Scientist: The target is the bacterial bifunctional protein PyrR.

Its sequence: MSPQPNLPTHLPALTPEQLIDRLAEQIKPHIESNLHADCALVGIHTGGVWIMDALAERFRVVGTPDIPRGVLDIAFYRDDFSRIGLHPETKPSHLPFDVEGRHILLIDDVLYTGRTIRAAMNLLFDYGRPATIKLAVLVDRGGRELPVCADYVGLKLELPADQHISLEKSEAEGLHFIMKRKP

The starting minibinder: GAEEVFRAIDRFHKRLSQIIKNLLGRILRALQEIFPGNRRLQRRIFRRFRRFLLSSLQRFMRRIRDFFRRLRQ

The two are predicted to dock like this:
């Protein structure tokens, strides 16, 4: 297969699983330091949930309870306002722990404009008032439109506006990146 | 046993979350009918309903979990 000359110069050399390992190493000290302060992991559907579950497995300690996990669906905040509540089969957000006063690690797969993160934080505060929110993303691809940064990053890229990286999951390949060009 | 009770509480929590999601959908549709063309007002009122319903759910579920946690002692 010939080289593809129009690929970005910062194409990921590491697999998603390897980047998750790097991310887990960055986060683990904060999980350990917050044991008495009630931590929880919150994944943004769908890629953020995959990353959250993979991180939770790496944080598992035999003989101790797992860190609570929750999921957020922010579809309400995207320009699909007229369809909210018309799709009862769509998974609701679910936070099976007390949000009030908790230390939340918010997890997404790709940080781009920051708009997804703003929406997720707005939604999270409707459940309660956490003590802290920290952000972990597998990939920061640049292109911010809002003043949002992640506290933990697996890989930092600078992609042109017409190139998009996404995280996908299949039975054949597991977690993998896809690069798309959109004008 | 006790583990089964908390699993049932979690299922109940998920059920209530779905009911609230459906209710918020109906509230949004009503706001669109009442204030057509005023998306800013629709959004502001919707967020108040959402905050109220979601925070109330969490407070209610906390009380239920606390009650059963005390029964285990």
């Amino acid at each position: 297969m010939s080289p593809q000359p129009n690929l970005p110069t910062h194409l990921p050399a590491l697999t998603p699983e390897q980047l998750i390992d790097r991310l887990a190493e960055q986060i683990k000290p904060h999980i350990e330091s917050n044991l008495h302060a009630d931590c929880a992991l919150v994944g943004i559907h769908t890629g953020g949930v995959w990353i959250m579950d993979a991180l939770a497995e790496r944080f598992r300690v035999v003989g101790t309870p797992d860190i609570p996990r929750g999921v957020l669906d922010i579809a309400f905040y995207r320009d699909d306002f007229s369809r909210i509540g018309l799709h009862p089969e769509t998974k609701p957000s679910h936070l099976p722990f007390d949000v009030e006063g908790r230390h939340i690690l918010l997890i997404d797969d790709v940080l781009y404009t920051g708009r997804t993160i703003r929406a997720a934080m707005n939604l999270l505060f409707d459940y309660g008032r956490p003590a802290t929110i920290k952000l972990a993303v597998l990939v920061d691809r640049g292109g911010r439109e809002l003043p949002v940064c992640a506290d933990y990053v697996g890989l930092k890229l600078e992609l042109p506006a017409d190139q998009h990286i996404s995280l996908e999951k299949s039975e054949a390949e597991g977690l993998h990146f896809i690069m798309k060009r959109k004008p | 046993g006790a583990e089964e009770v908390f699993r049932a509480i979690d299922r109940f929590h998920k059920r209530l979350s779905q009911i609230i999601k459906n209710l918020l959908g109906r509230i949004l549709r009503a706001l669109q009918e009442i204030f057509p063309g005023n998306r800013r007002l629709q959004r502001r009122i919707f967020r108040r309903f959402r905050r109220f319903l979601l925070s109330s759910l969490q407070r209610f579920m906390r009380r239920i979990r606390d009650f059963f946690r005390r029964l285990r002692q």

Every structure and binding outcome here is computed, not measured.

Binder S55 makes a backbone-to-backbone hydrogen bond with target D126. Does S55R make this a better binder?

Colleague: Yes, it's predicted to, and it becomes the template. Arginine lies against target D126 and G128 and hydrogen-bonds to the F125 and D126 backbones. That extra anchoring probably outweighs binder K21 losing its salt bridge to target D73.

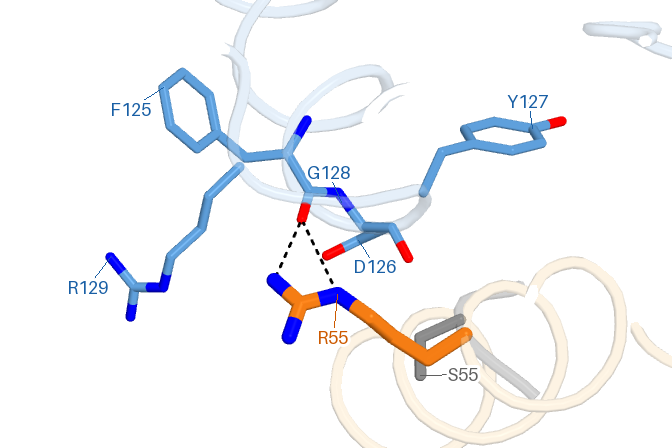
S55R, with the old side chain gray, the new one orange and target F125 through R129 blue. Throughout, dashed lines are the polar contacts of just the one model drawn; the text counts only contacts that most of the models share.

Scientist: Binder L24 touches target F76, L28 meets target F81 and I84, and R55 makes those backbone bonds. Does L24F+L28W+R55A cost us any binding?

Colleague: Yes, much of the predicted binding is lost. No reliable pose emerges, so contacts can't tell us which swap is responsible.

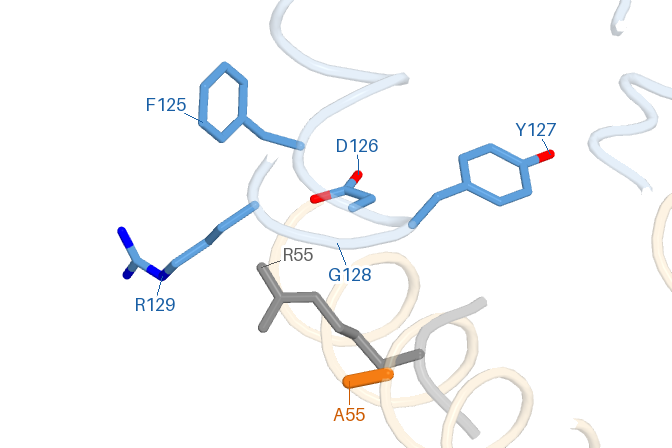
R55A near target F125 and D126, overlaid on the template's pose.

Scientist: Binder L28 rests against target F81 and I84. Does the L28F variant lose affinity?

Colleague: No, predicted affinity is preserved. Phenylalanine retains only target F81, which may be enough, though binder R55 loses its bond to target D126. The template keeps leucine.

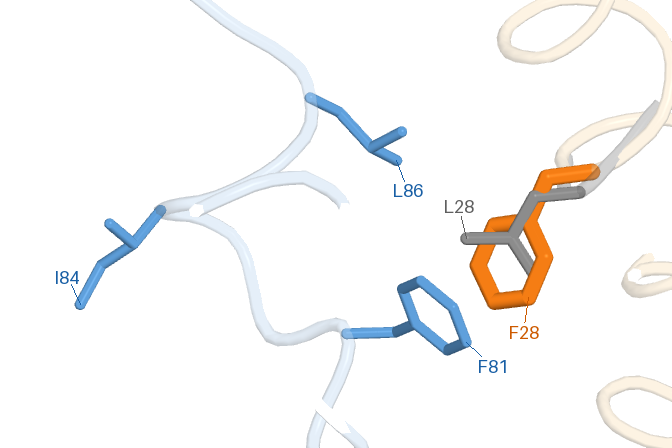
L28F beside target F81, I84 and L86.

Scientist: Binder Q58 hydrogen-bonds to the backbone of target L95 and F97 and touches Y127. Does Q58W improve binding?

Colleague: No, predicted binding is far worse, with no dependable placement. Tryptophan probably crowds the site and cannot replace an amide that both donates and accepts hydrogen bonds.

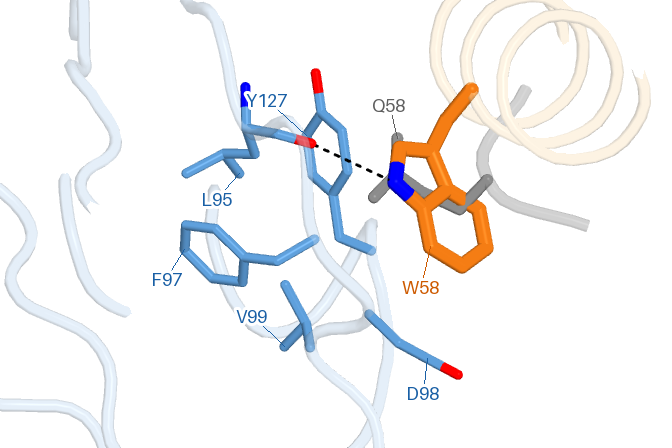
Q58W among target L95, F97 and Y127.

Scientist: Binder L41 has no persistent target contact. With L41I, does the binder hold on any differently?

Colleague: Not really; the modelled hold is as before. Isoleucine is chemically similar and doesn't engage the target either. L41 stays.

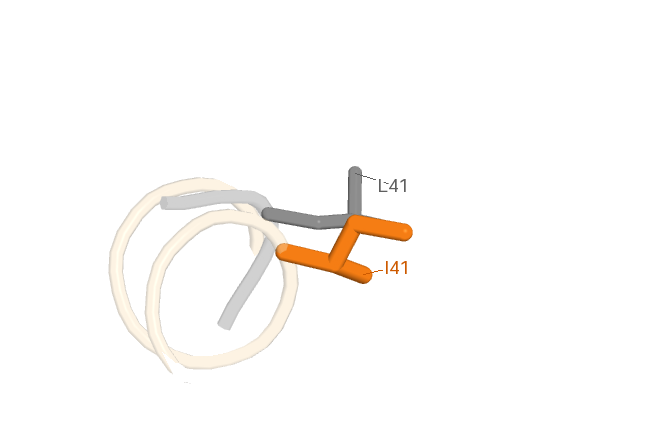
L41I, with no target residue near enough to draw.

Scientist: Binder H13 touches target H94 and P96, L24 meets target F76, and F46 grazes target F76 and Y77. Does H13M+L24A+F46M make a better binder?

Colleague: No, a far worse one in the predictions, without a trustworthy pose. Removing two rings and shortening a leucine may erode packing, but the effects can't be separated.

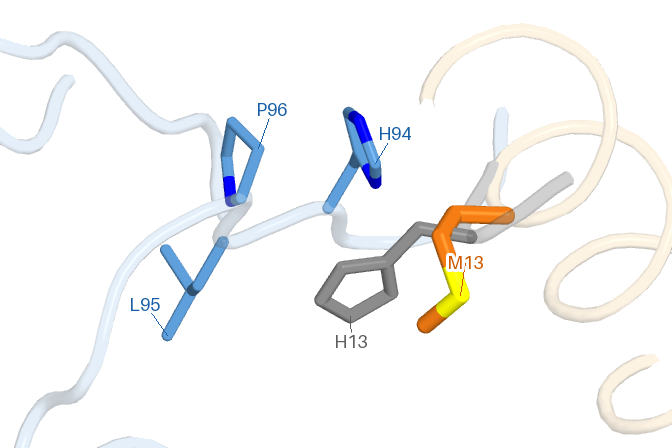
H13M near target H94 and P96, superimposed on the template's pose.

Scientist: Back to binder L28, against target F81 and I84. Does L28W alone cost us anything?

Colleague: No cost; predicted binding holds. Tryptophan touches target F81 and L86, while binder R55 loses its bond to target D126. The position seems to accept various large hydrophobic residues, so this swap alone doesn't explain L24F+L28W+R55A. Leucine stays.

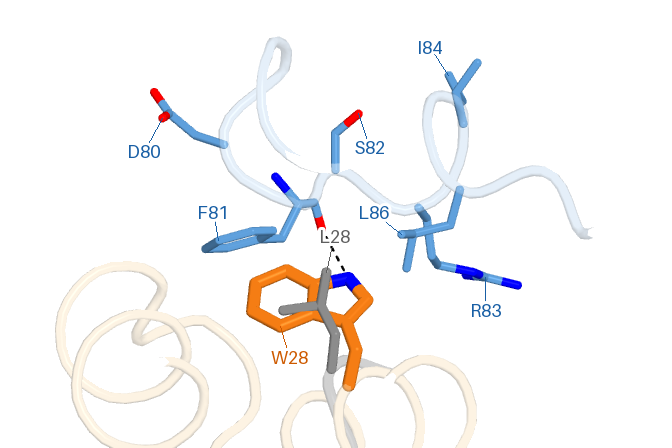
L28W beside target F81, I84 and L86.

Scientist: Binder K21 hydrogen-bonds to target T90 and lies along K91 and P92. Does the K21I variant lose affinity?

Colleague: Yes, predicted affinity drops. Isoleucine touches only target F76, and binder R55's bond to target D126 goes. This target loop probably prefers a flexible side chain with a charged, hydrogen-bonding tip.

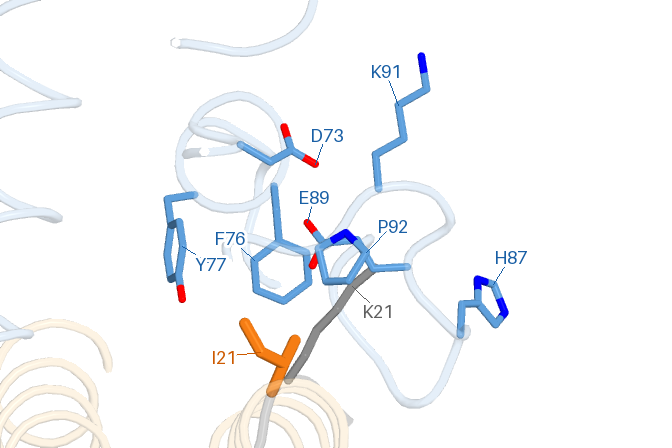
K21I near target F76, K91 and P92.

Scientist: Binder R50 lies against target Y77 and L123 and forms a salt bridge with D126. Does R50I improve binding?

Colleague: No, it makes computed binding much worse and leaves the pose uncertain. Isoleucine presumably lacks both the reach and the charge this site needs.

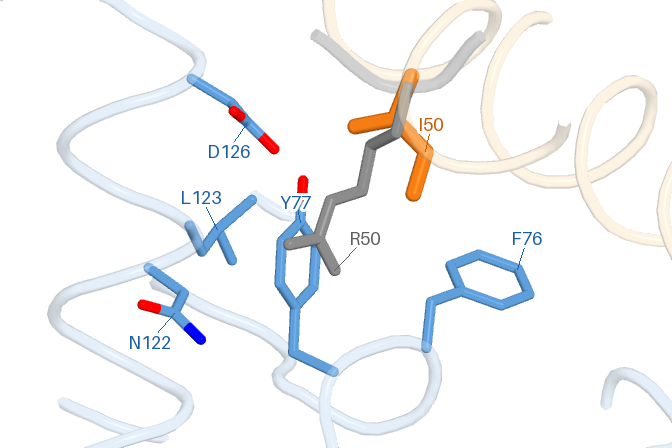
R50I near target Y77, L123 and D126.

Scientist: Binder D10 brushes target H94 and P96, Q18 touches target P92, and R55 bonds to target F125 and D126. With D10N+Q18F+R55I, does the hold change?

Colleague: Yes, the binder is predicted to lose much of its hold, with no clear placement. Losing arginine's backbone bonds may contribute, but no swap is isolated here.

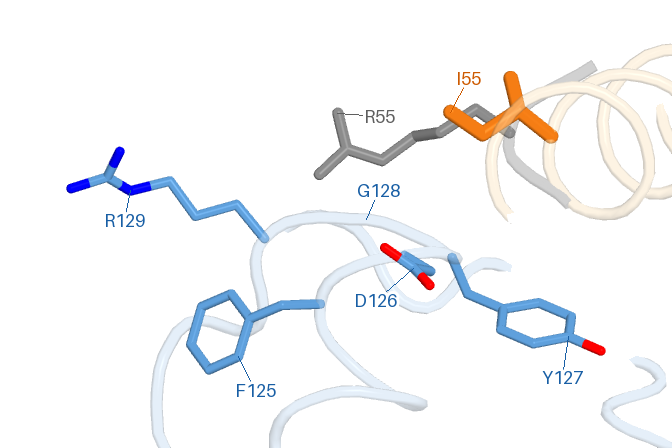
R55I beside target F125, D126 and G128.

Scientist: Binder K14 touches target H94. Does K14Y make this a better binder?

Colleague: Yes, by prediction it does, and it joins S55R in the template. Tyrosine contacts target P92 and H94, and binder S17 now meets that proline too, although binder R55 loses its bond to target D126. An aromatic face likely suits the proline and histidine rings.

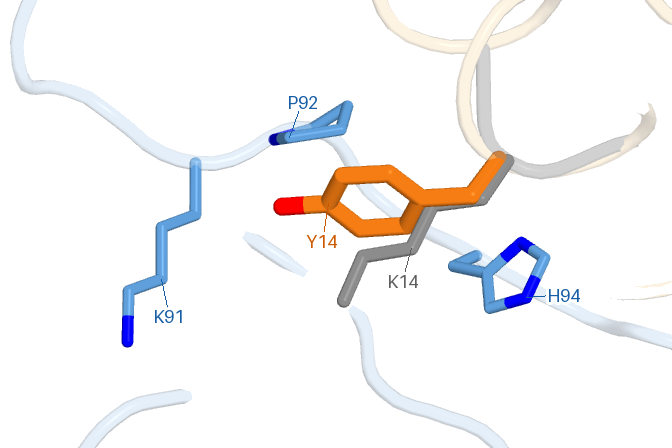
K14Y beside target K91, P92 and H94.

Scientist: Binder K21 now touches target K91 and P92, F46 meets target F76, Y77 and F81, and R50 pairs with target D126. Does K21L+F46L+R50E cost us binding?

Colleague: Yes, the predicted loss is large. All three new residues touch target F76, with binder L21 also meeting target T90 and P92. E50 puts negative charge beside target D126, a plausible cause though not isolated. A new salt bridge from binder R43 to target D79 doesn't compensate.

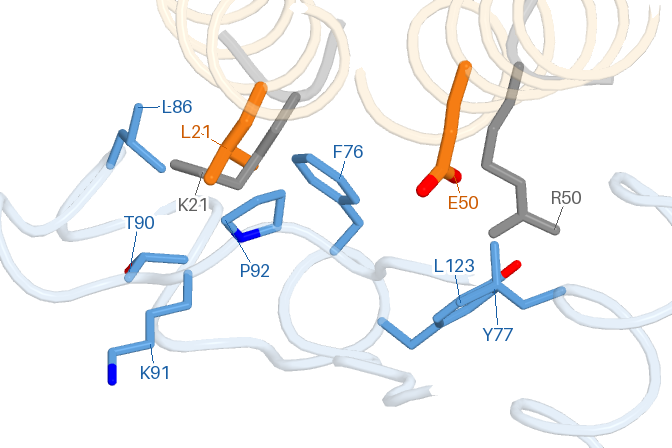
K21L and R50E near target F76, Y77, T90 and P92.

Scientist: Binder R55 still hydrogen-bonds to the target's F125 backbone. Does the R55M variant lose affinity?

Colleague: Yes, modelled affinity falls. Methionine lies against target D126, Y127 and G128, while binder L28 loses contact with target F81. Packing apparently can't substitute for arginine's hydrogen bond.

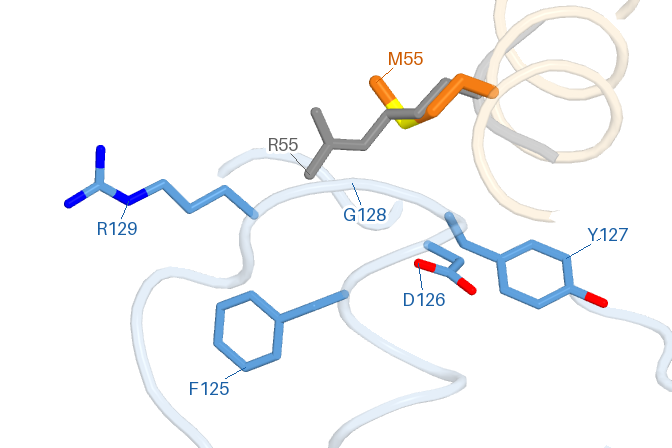
R55M beside target F125 through R129.

Scientist: Binder K21 rests along target K91 and P92. Does K21Y improve binding?

Colleague: No, it worsens predicted binding. Tyrosine touches target F76, T90 and P92, so contacts don't readily explain the drop. As with isoleucine, lysine's charge or flexibility may be missed.

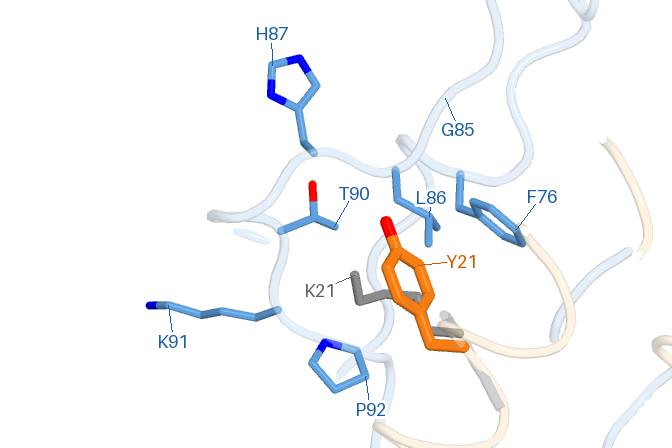
K21Y near target F76, T90 and P92.

Scientist: Binder Q32 skims target F81, R50 pairs with target D126, and L54 touches target D126 and Y127. With Q32I+R50E+L54R, does the binder hold on differently?

Colleague: Yes, its expected hold is far weaker. I32 meets target S82, and R54 touches target L123 and hydrogen-bonds to Y127. E50 again faces target D126, suggesting repulsion, though the other swaps may contribute. Binder R55 also loses its bond to target F125.

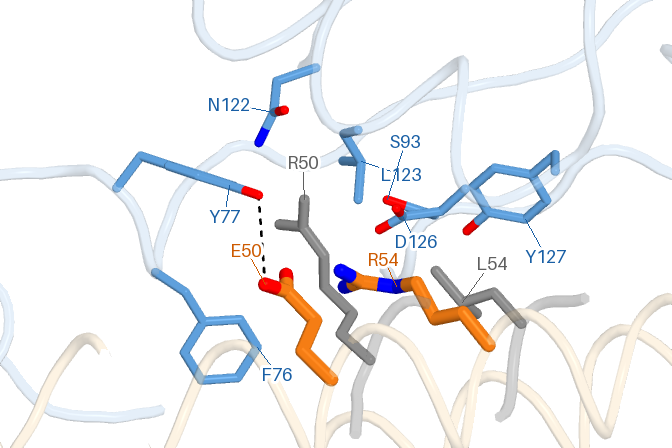
L54R and R50E near target L123, D126 and Y127.

Scientist: Binder R26 makes no lasting target contact. Does R26W make a better binder?

Colleague: No, it's predicted to be no different. Tryptophan finds no steady partner either, which likely explains it. R26 stays.

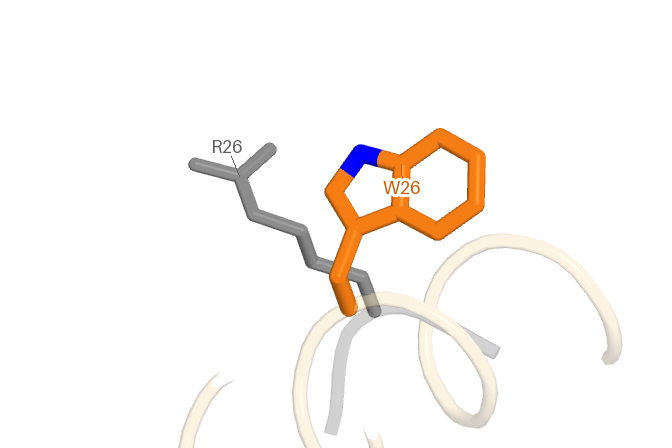
R26W, with no target residue within drawing range.

Scientist: Binder L54 sits against target D126 and Y127. Does L54Y cost us anything?

Colleague: Yes, computed binding weakens. Tyrosine keeps target Y127 but loses D126. Despite new polar contacts elsewhere, binder R50 loses target L123, and binder R62 loses its salt bridge to target D98. The larger ring may shift the second helix.

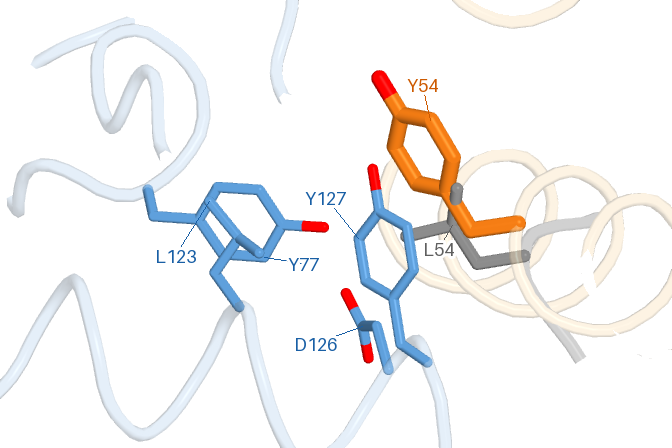
L54Y among target Y77, L123, D126 and Y127.

Scientist: Binder Q18 touches target P92, R43 meets target F81, and R72 has no regular target partner. Does the Q18E+R43G+R72F variant lose affinity?

Colleague: No, it gains predicted affinity, and all three swaps enter the template. E18 still touches target P92, G43 only grazes target F81, and F72 has no stable contact. The contacts don't explain the gain, and no single swap can take credit.

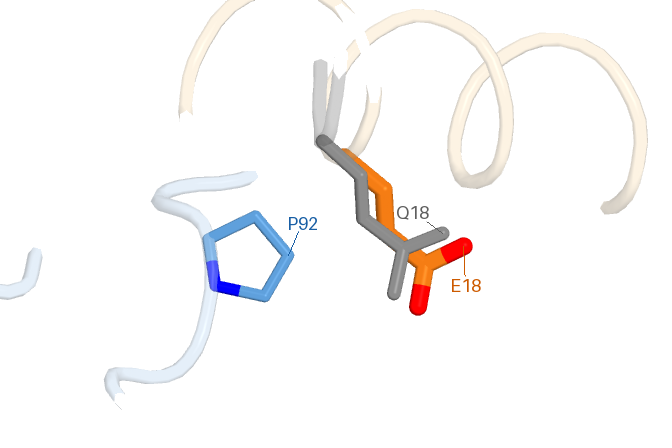
Q18E beside target P92.

Scientist: Which design ranks highest overall?

Colleague: K14Y+Q18E+R43G+S55R+R72F, which has a confidently modelled interface and is predicted to bind far better than the start.

Its sequence: GAEEVFRAIDRFHYRLSEIIKNLLGRILRALQEIFPGNRRLQGRIFRRFRRFLLRSLQRFMRRIRDFFRRLFQ

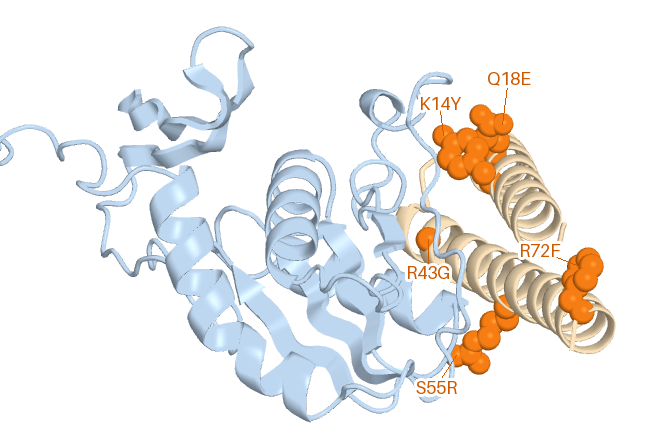
The final complex, with the target pale blue, the binder pale orange and side chains that differ from the start as orange spheres.

Scientist: What does this target want from a binder?

Colleague: On the binder's second helix, the predictions favor arginine at 50 to pair with target D126, arginine at 55 to bond with the target's F125 backbone, and glutamine at 58 for the backbone of target L95 and F97. Leucine fits at 54, against target Y127. Binder R51 and R62 add salt bridges to target D126 and D98, though neither is varied.

On the first helix, they favor tyrosine at 14 against target P92 and H94, lysine at 21 by target T90, and a sizeable hydrophobic residue at 28 against target F81. Binder L24 and F46 cover target Y77, but change only in combinations, so their individual worth is unclear.

They disfavor isoleucine at 50 and probably negative charge there, bulky rings at 54 or 58, and trading the charged tips at 21 or 55 for hydrophobic contact.